The target is a DUF2237 domain-containing protein.

Target sequence: MEMDESINVFGEALVGCGGDPVTGFFRDNKCNTSPQDVGSHTICIEASQQFLEFSRFKGNDLSTPRPEFNFDGIKPGDTWCLCAERWLEAYQGDRAPRVHLRKTHIKALEVVPIEILKKYALDLS

Starting nanobody, numbered sequentially along the chain: QVQLQESGGGLVQPGGSLRLSCAASGFTFSNYAMSWVRQAPGEGREWVSWITAISGKTYYADSVKGRFTIARDNVKNTLYLLMDSLKSDDTAVYYCARINIQDVNDTPERYWGQGTQVTVSS

This is the structural model for those sequences.
């Protein structure tokens, strides 16, 4: 189905989130989404060790390689287009990772208010 | 042990309404996204609706938008599907499913209930 317009939380062109490991619902290294993206892979994070341990515990294991999905695992410091509900879950558990707002799709705001995301932003000056 | 028990199905005339319930046990209900899926005789399973765990955001298949409403009660550990303006095409077994949303998998893992029959007589 059709990809939603590639716009970040500021209404500007969405900036790419990363390249290794490859990320994004469309595997295009941008946090693009569509109505078919059940997880809403819209929040560009910088992973922390604390978040990765939490995510594994909560059933969203990002550390273990999954060759069937061409996924080598994420280490602290890596960027990733995280499912928005999983970011919110981590926030409520006081384990949320930092985020890149210019690399985060505007659809993330359907799940997480901008005021909360701003608290974790790496790209606010 | 995870258990999902659907109820509330039955025979209804076209244009009628039903409310389906799904009682959940054996897991922390409020931690999981939940969905309704249906299967008509001789057909594959068709996604109907789902609701997220934390934000409570709802999603609907085009075939049911405006007629069906998904809701959850995290106190009673119960998922609901309110079905209005029922049509003969809505005749199916309706299944409740627990969804485990994972970043690396485009198709979320699902755990299924036993189903409840909805029949819309013409």

All structures and outcomes here are computed predictions, untested by experiment.

Problem: The binder's Ile54, in CDR2, rests against target Leu88 and Glu89 and hydrogen-bonds through its backbone to Glu85. Would I54Y be a predicted upgrade for binding?

Solution: Yes, a predicted upgrade. Tyr54 keeps those contacts, reaches target Gln92 and hydrogen-bonds to Glu89, so a ring with a polar tip seems to suit this helix. This candidate becomes the parent, the design that further substitutions build on and are compared with.

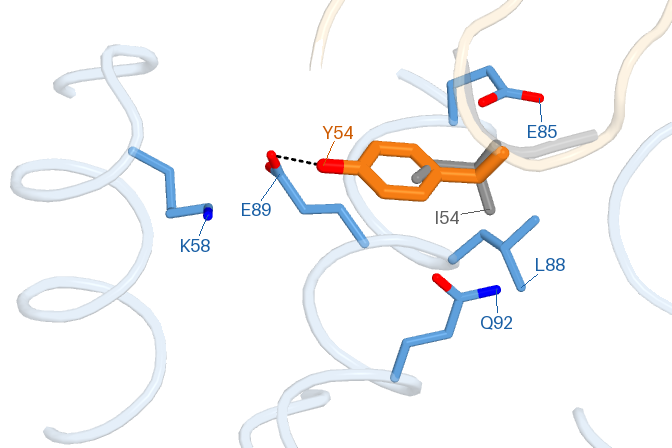
I54Y near target Glu85, Leu88, Glu89 and Gln92, with the old side chain gray, the new orange and target residues blue. Throughout, dashed lines are the polar contacts of just the one model drawn; the description keeps to bonds found in a majority of the models.

Problem: In CDR3, binder Asn100 hydrogen-bonds to target Gly59 and Arg86. Neighboring Ile101 touches target Gly39 and Cys83, its backbone bonding to Arg86. If only predicted gains in binding count, does N100D+I101Y qualify?

Solution: It doesn't; predicted binding falls sharply. No reliable bound arrangement emerges, so contacts cannot apportion blame between the substitutions.

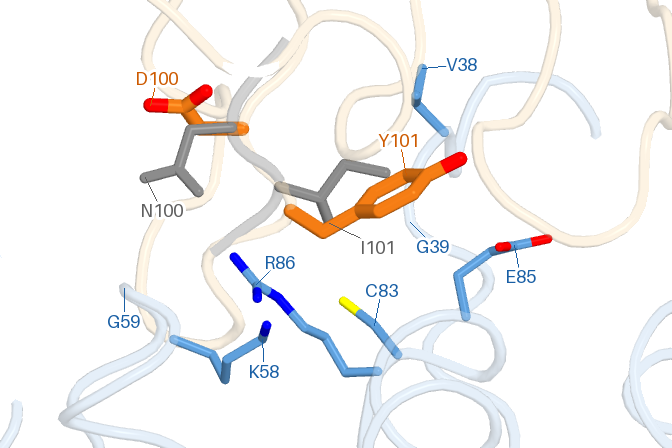
N100D+I101Y with target Gly39, Gly59, Cys83 and Arg86.

Problem: Binder Asp103 hydrogen-bonds to target His41, Asn60, Trp80 and Cys83 while nestling against Leu62 and Leu82. Does D103G show enhanced predicted affinity over the parent?

Solution: No, it is greatly diminished, and the binder cannot be placed with confidence. Removing the side chain probably dismantles much of that network and loosens the loop.

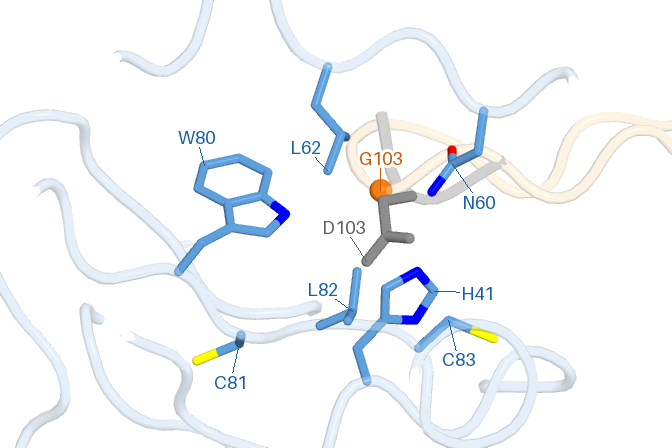
D103G among target His41, Asn60, Trp80 and Cys83.

Problem: Binder Ala53 only grazes target Glu85. Is modelled binding tighter or looser after A53R?

Solution: Looser. Arg53 forms a salt bridge with target Glu89 but approaches the positive Arg86, and binder Tyr54 loses its hydrogen bonds. Repulsion and disturbed neighbors likely outweigh the new charge pair.

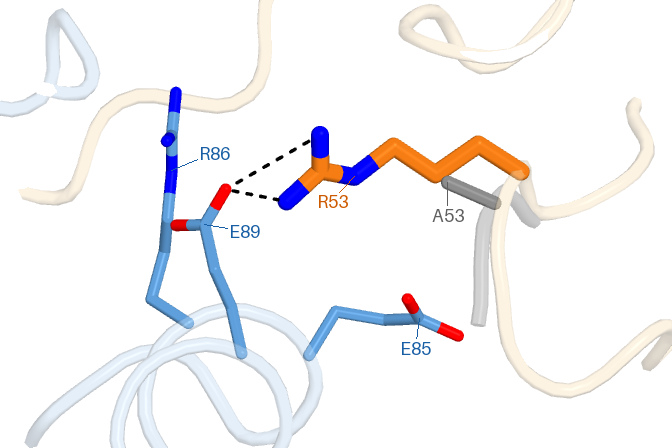
A53R beside target Glu85, Arg86 and Glu89.

Problem: Binder Ile101 lies against target Gly39 and Cys83. Does I101Y alone strengthen or weaken the predicted complex?

Solution: It weakens it greatly, even without N100D. Tyr101 keeps target Gly39 and the backbone bond to Arg86, but trades Cys83 for Val38, while binder Asp103 loses its bond to target His41. The ring may be too bulky to sit where isoleucine does.

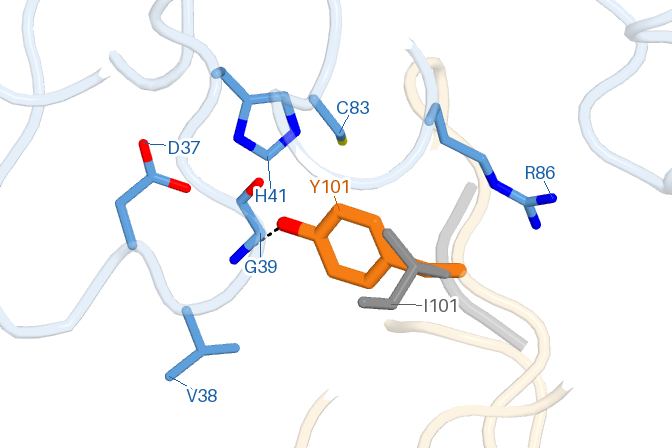
I101Y with target Val38, Gly39, His41 and Cys83.

Problem: The side chain of binder Asp103 hydrogen-bonds to target Asn60, Trp80 and the Cys83 backbone. How is D103V predicted to fare against the parent?

Solution: Far worse, with no dependable placement on the target. Valine's side chain cannot accept hydrogen bonds, which suggests that filling this site is not enough without the polar chemistry.

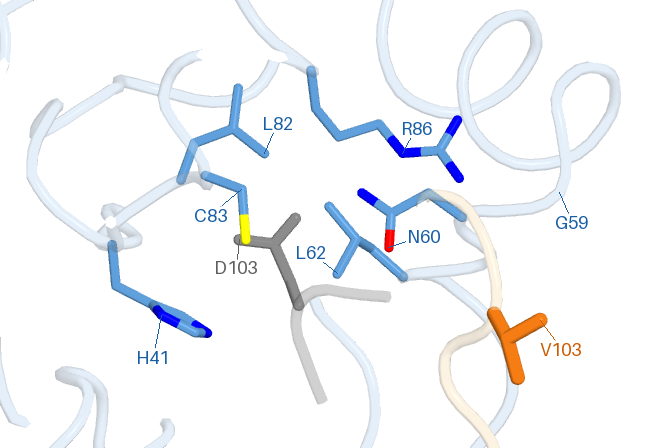
D103V laid onto the parent's pose, near target His41, Asn60, Leu62 and Cys83.

Problem: Binder Asp106 makes no consistent target contact in the parent. Suppose someone swaps in D106P: is that an upgrade for predicted binding?

Solution: Yes, an upgrade. Pro106 meets target Phe69, offering that ring a nonpolar surface and perhaps stiffening CDR3. The substitution is carried forward.

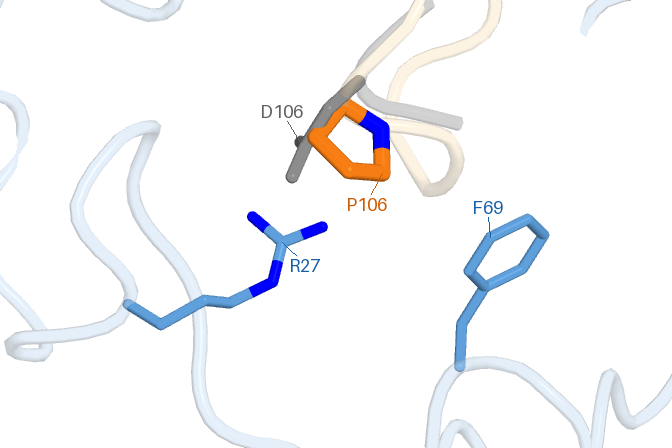
D106P with target Arg27 and Phe69.

Problem: Binder Ser55 hydrogen-bonds to target Glu85 through both backbone and side chain, and touches Val111. The budget covers only candidates expected to bind better. Does S55Y qualify?

Solution: It doesn't; expected binding drops steeply. Tyr55 touches target Val111 and Pro113 but gives up the Glu85 bonds. Binder Thr52 also loses Glu85, and binder Tyr54 its bond to target Glu89. The large ring probably unsettles CDR2 more than a new backbone bond from binder Ala53 to Glu85 can offset.

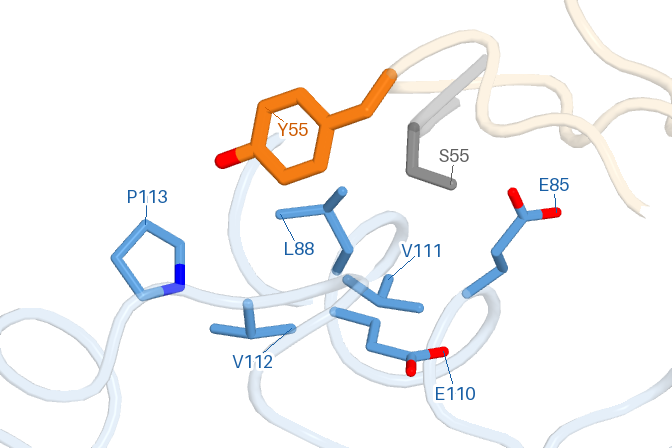
S55Y near target Glu85, Val111 and Pro113.

Problem: Binder Lys57 lies along target Glu110 and forms a salt bridge with it. Does K57N enhance computed affinity?

Solution: Yes, and this candidate becomes the parent. Asn57 hydrogen-bonds to the Glu110 backbone instead. A short, neutral side chain may cost less to hold in place than a flexible lysine.

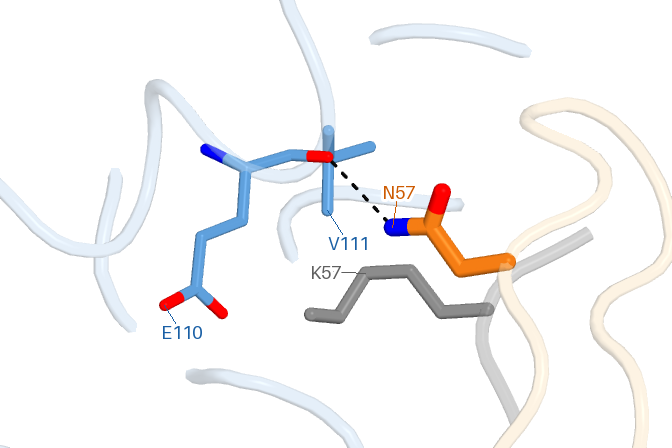
K57N beside target Glu110 and Val111.

Problem: Binder Tyr54 contacts target Glu85, Leu88 and Glu89, while binder Val104 leans on target Phe71 and Trp80. Is predicted binding tighter or looser after Y54I+V104I?

Solution: Looser. Ile104 adds contacts with target Arg66 and Phe69 and a backbone bond to Arg27, but Ile54 lacks the hydrogen bond to target Glu89. The earlier I54Y result points to the reversal as a likely cost; the effect of V104I alone is unknown.

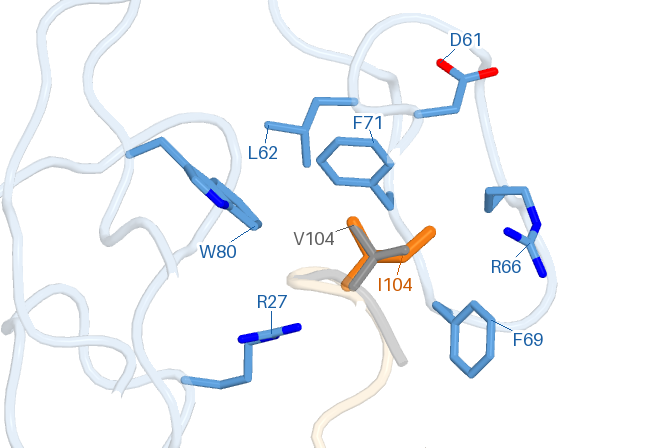
V104I among target Arg27, Arg66, Phe69, Phe71 and Trp80.

Problem: Binder Ser55 offers its hydroxyl and backbone to target Glu85, beside Val111. Does S55I strengthen or weaken the modelled complex?

Solution: It weakens it severely. Ile55 touches target Leu88 and Val111, but binder positions 52, 54 and 55 all lose hydrogen bonds to Glu85. New contacts elsewhere, including a bond from binder Tyr59 to target Glu110, do not compensate. As with tyrosine, extra bulk seems a poor exchange for a small, well-placed donor.

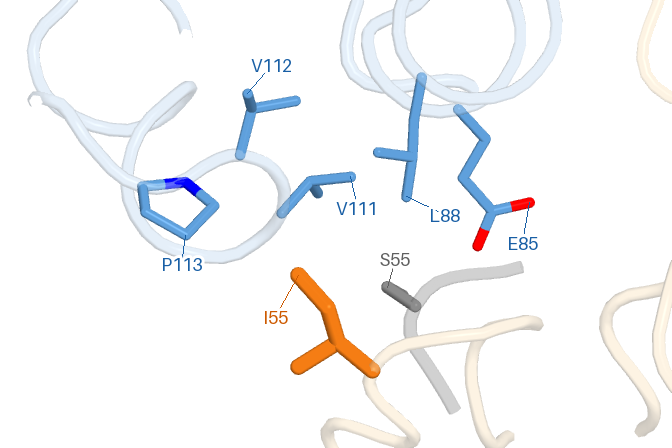
S55I with target Glu85, Leu88 and Val111.

Problem: Binder Tyr54 covers target Leu88 and Glu89, hydrogen-bonding to the latter. How does Y54N fare in the predictions compared with the parent?

Solution: Much worse. Asn54 still touches both and adds a side-chain bond to target Glu85, but the Glu89 bond disappears. The smaller amide probably buries less of the helix.

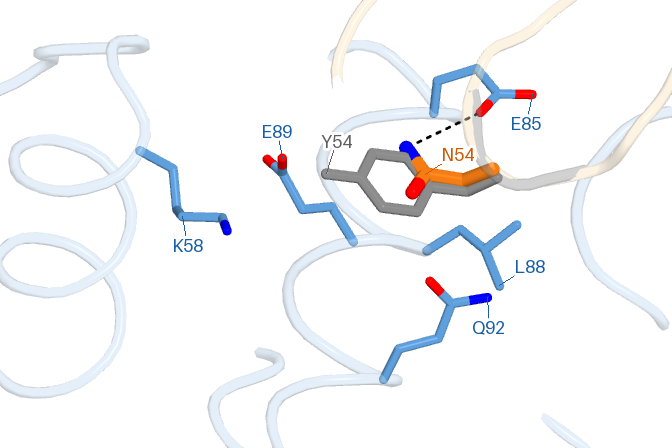
Y54N near target Glu85, Leu88 and Glu89.

Problem: In the parent, Asn100 hydrogen-bonds to target Arg86, and binder Asn105 touches target Phe69. Would N100Q+N105V be a predicted upgrade for binding?

Solution: Yes, and both substitutions are kept. Gln100 bonds to the target's Gly59 backbone instead, and Val105 stays against Phe69, although binder Thr52 and Gln102 lose hydrogen bonds. Valine may suit the aromatic ring better, but the contacts do not clearly explain the gain, and neither substitution can be credited alone.

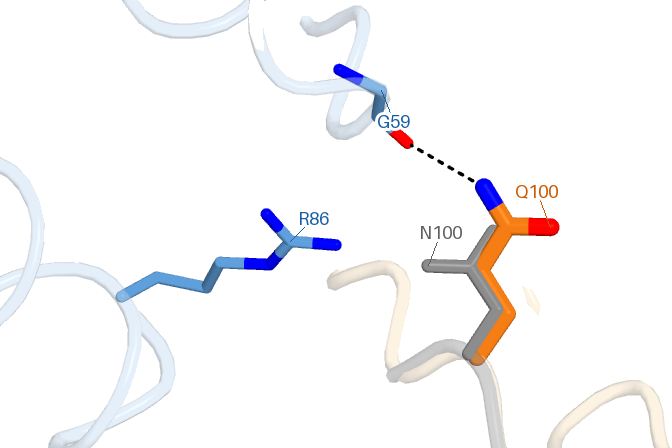
N100Q with target Gly59 and Arg86.

Problem: Binder Val104 sits against target Phe71 and Trp80. With room only for predicted improvements in binding, does V104P qualify?

Solution: It doesn't; predicted binding goes down. Pro104 keeps target Phe71 and gains Leu62 and a backbone bond to Arg27, but leaves Trp80. That loss, or proline's restricted backbone, may be responsible.

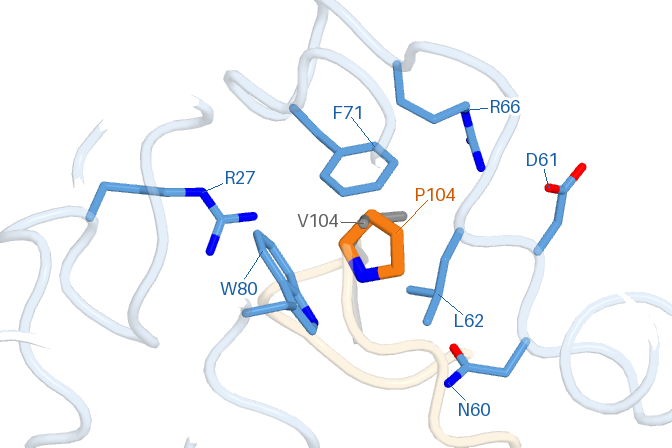
V104P among target Arg27, Leu62, Phe71 and Trp80.

Problem: Binder Ile101 fits against target Gly39 and Cys83, with a backbone bond to Arg86. Does I101W show enhanced predicted affinity?

Solution: No, it is much diminished. Trp101 retains target Gly39 and Arg86 but loses Cys83, and binder Pro108 parts from target Val38. As with tyrosine here, an aromatic side chain appears too large.

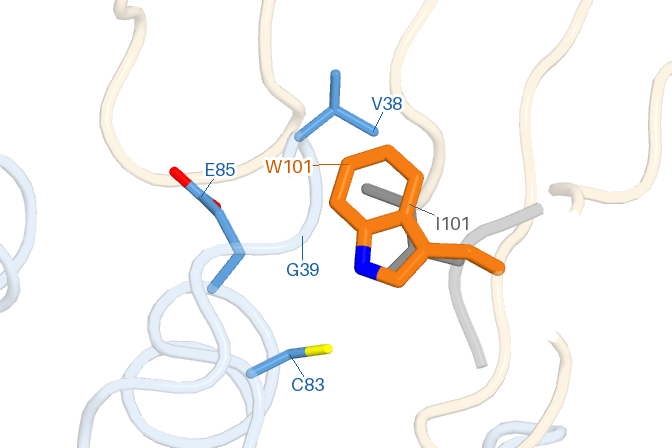
I101W beside target Val38, Gly39 and Cys83.

The best candidate overall is I54Y+K57N+N100Q+N105V+D106P, predicted to bind far better than the starting nanobody through a confidently modelled interface.

Final sequence: QVQLQESGGGLVQPGGSLRLSCAASGFTFSNYAMSWVRQAPGEGREWVSWITAYSGNTYYADSVKGRFTIARDNVKNTLYLLMDSLKSDDTAVYYCARIQIQDVVPTPERYWGQGTQVTVSS

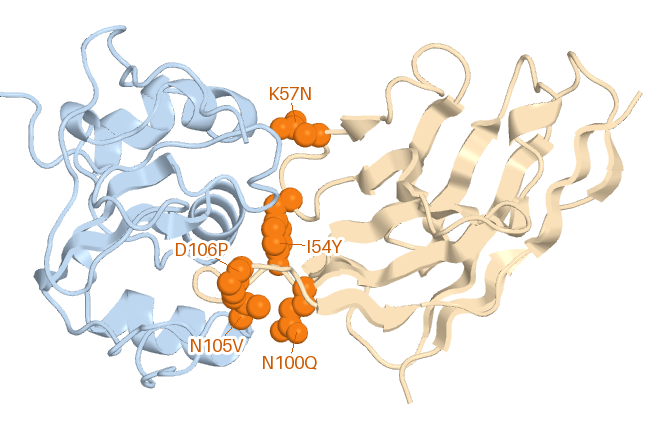
The whole final complex, with the target pale blue, the binder pale orange and side chains that differ from the start as orange spheres.

In CDR2, the predictions favor a close fit to the target helix bearing Glu85, Leu88 and Glu89. That means a hydrogen-bonding aromatic at binder position 54, a small serine at 55 and alanine rather than arginine at 53. At 57, asparagine bonding to the target's Glu110 backbone is preferred to a lysine salt bridge.

In CDR3, they favor Asp103 as a polar anchor among target His41, Asn60, Trp80 and Cys83, flanked by the binder's branched aliphatic Ile101 and Val104. Binder Pro106 suits target Phe69, while binder Gln100 and Val105 are supported only as a pair.

They disfavor aromatics at binder position 101, bulk at 55, proline at 104 and replacing Asp103 with glycine or valine. New contacts tend not to pay when they disrupt the hydrogen bonds from binder positions 54 and 55 to target Glu85, or the fit against target Cys83.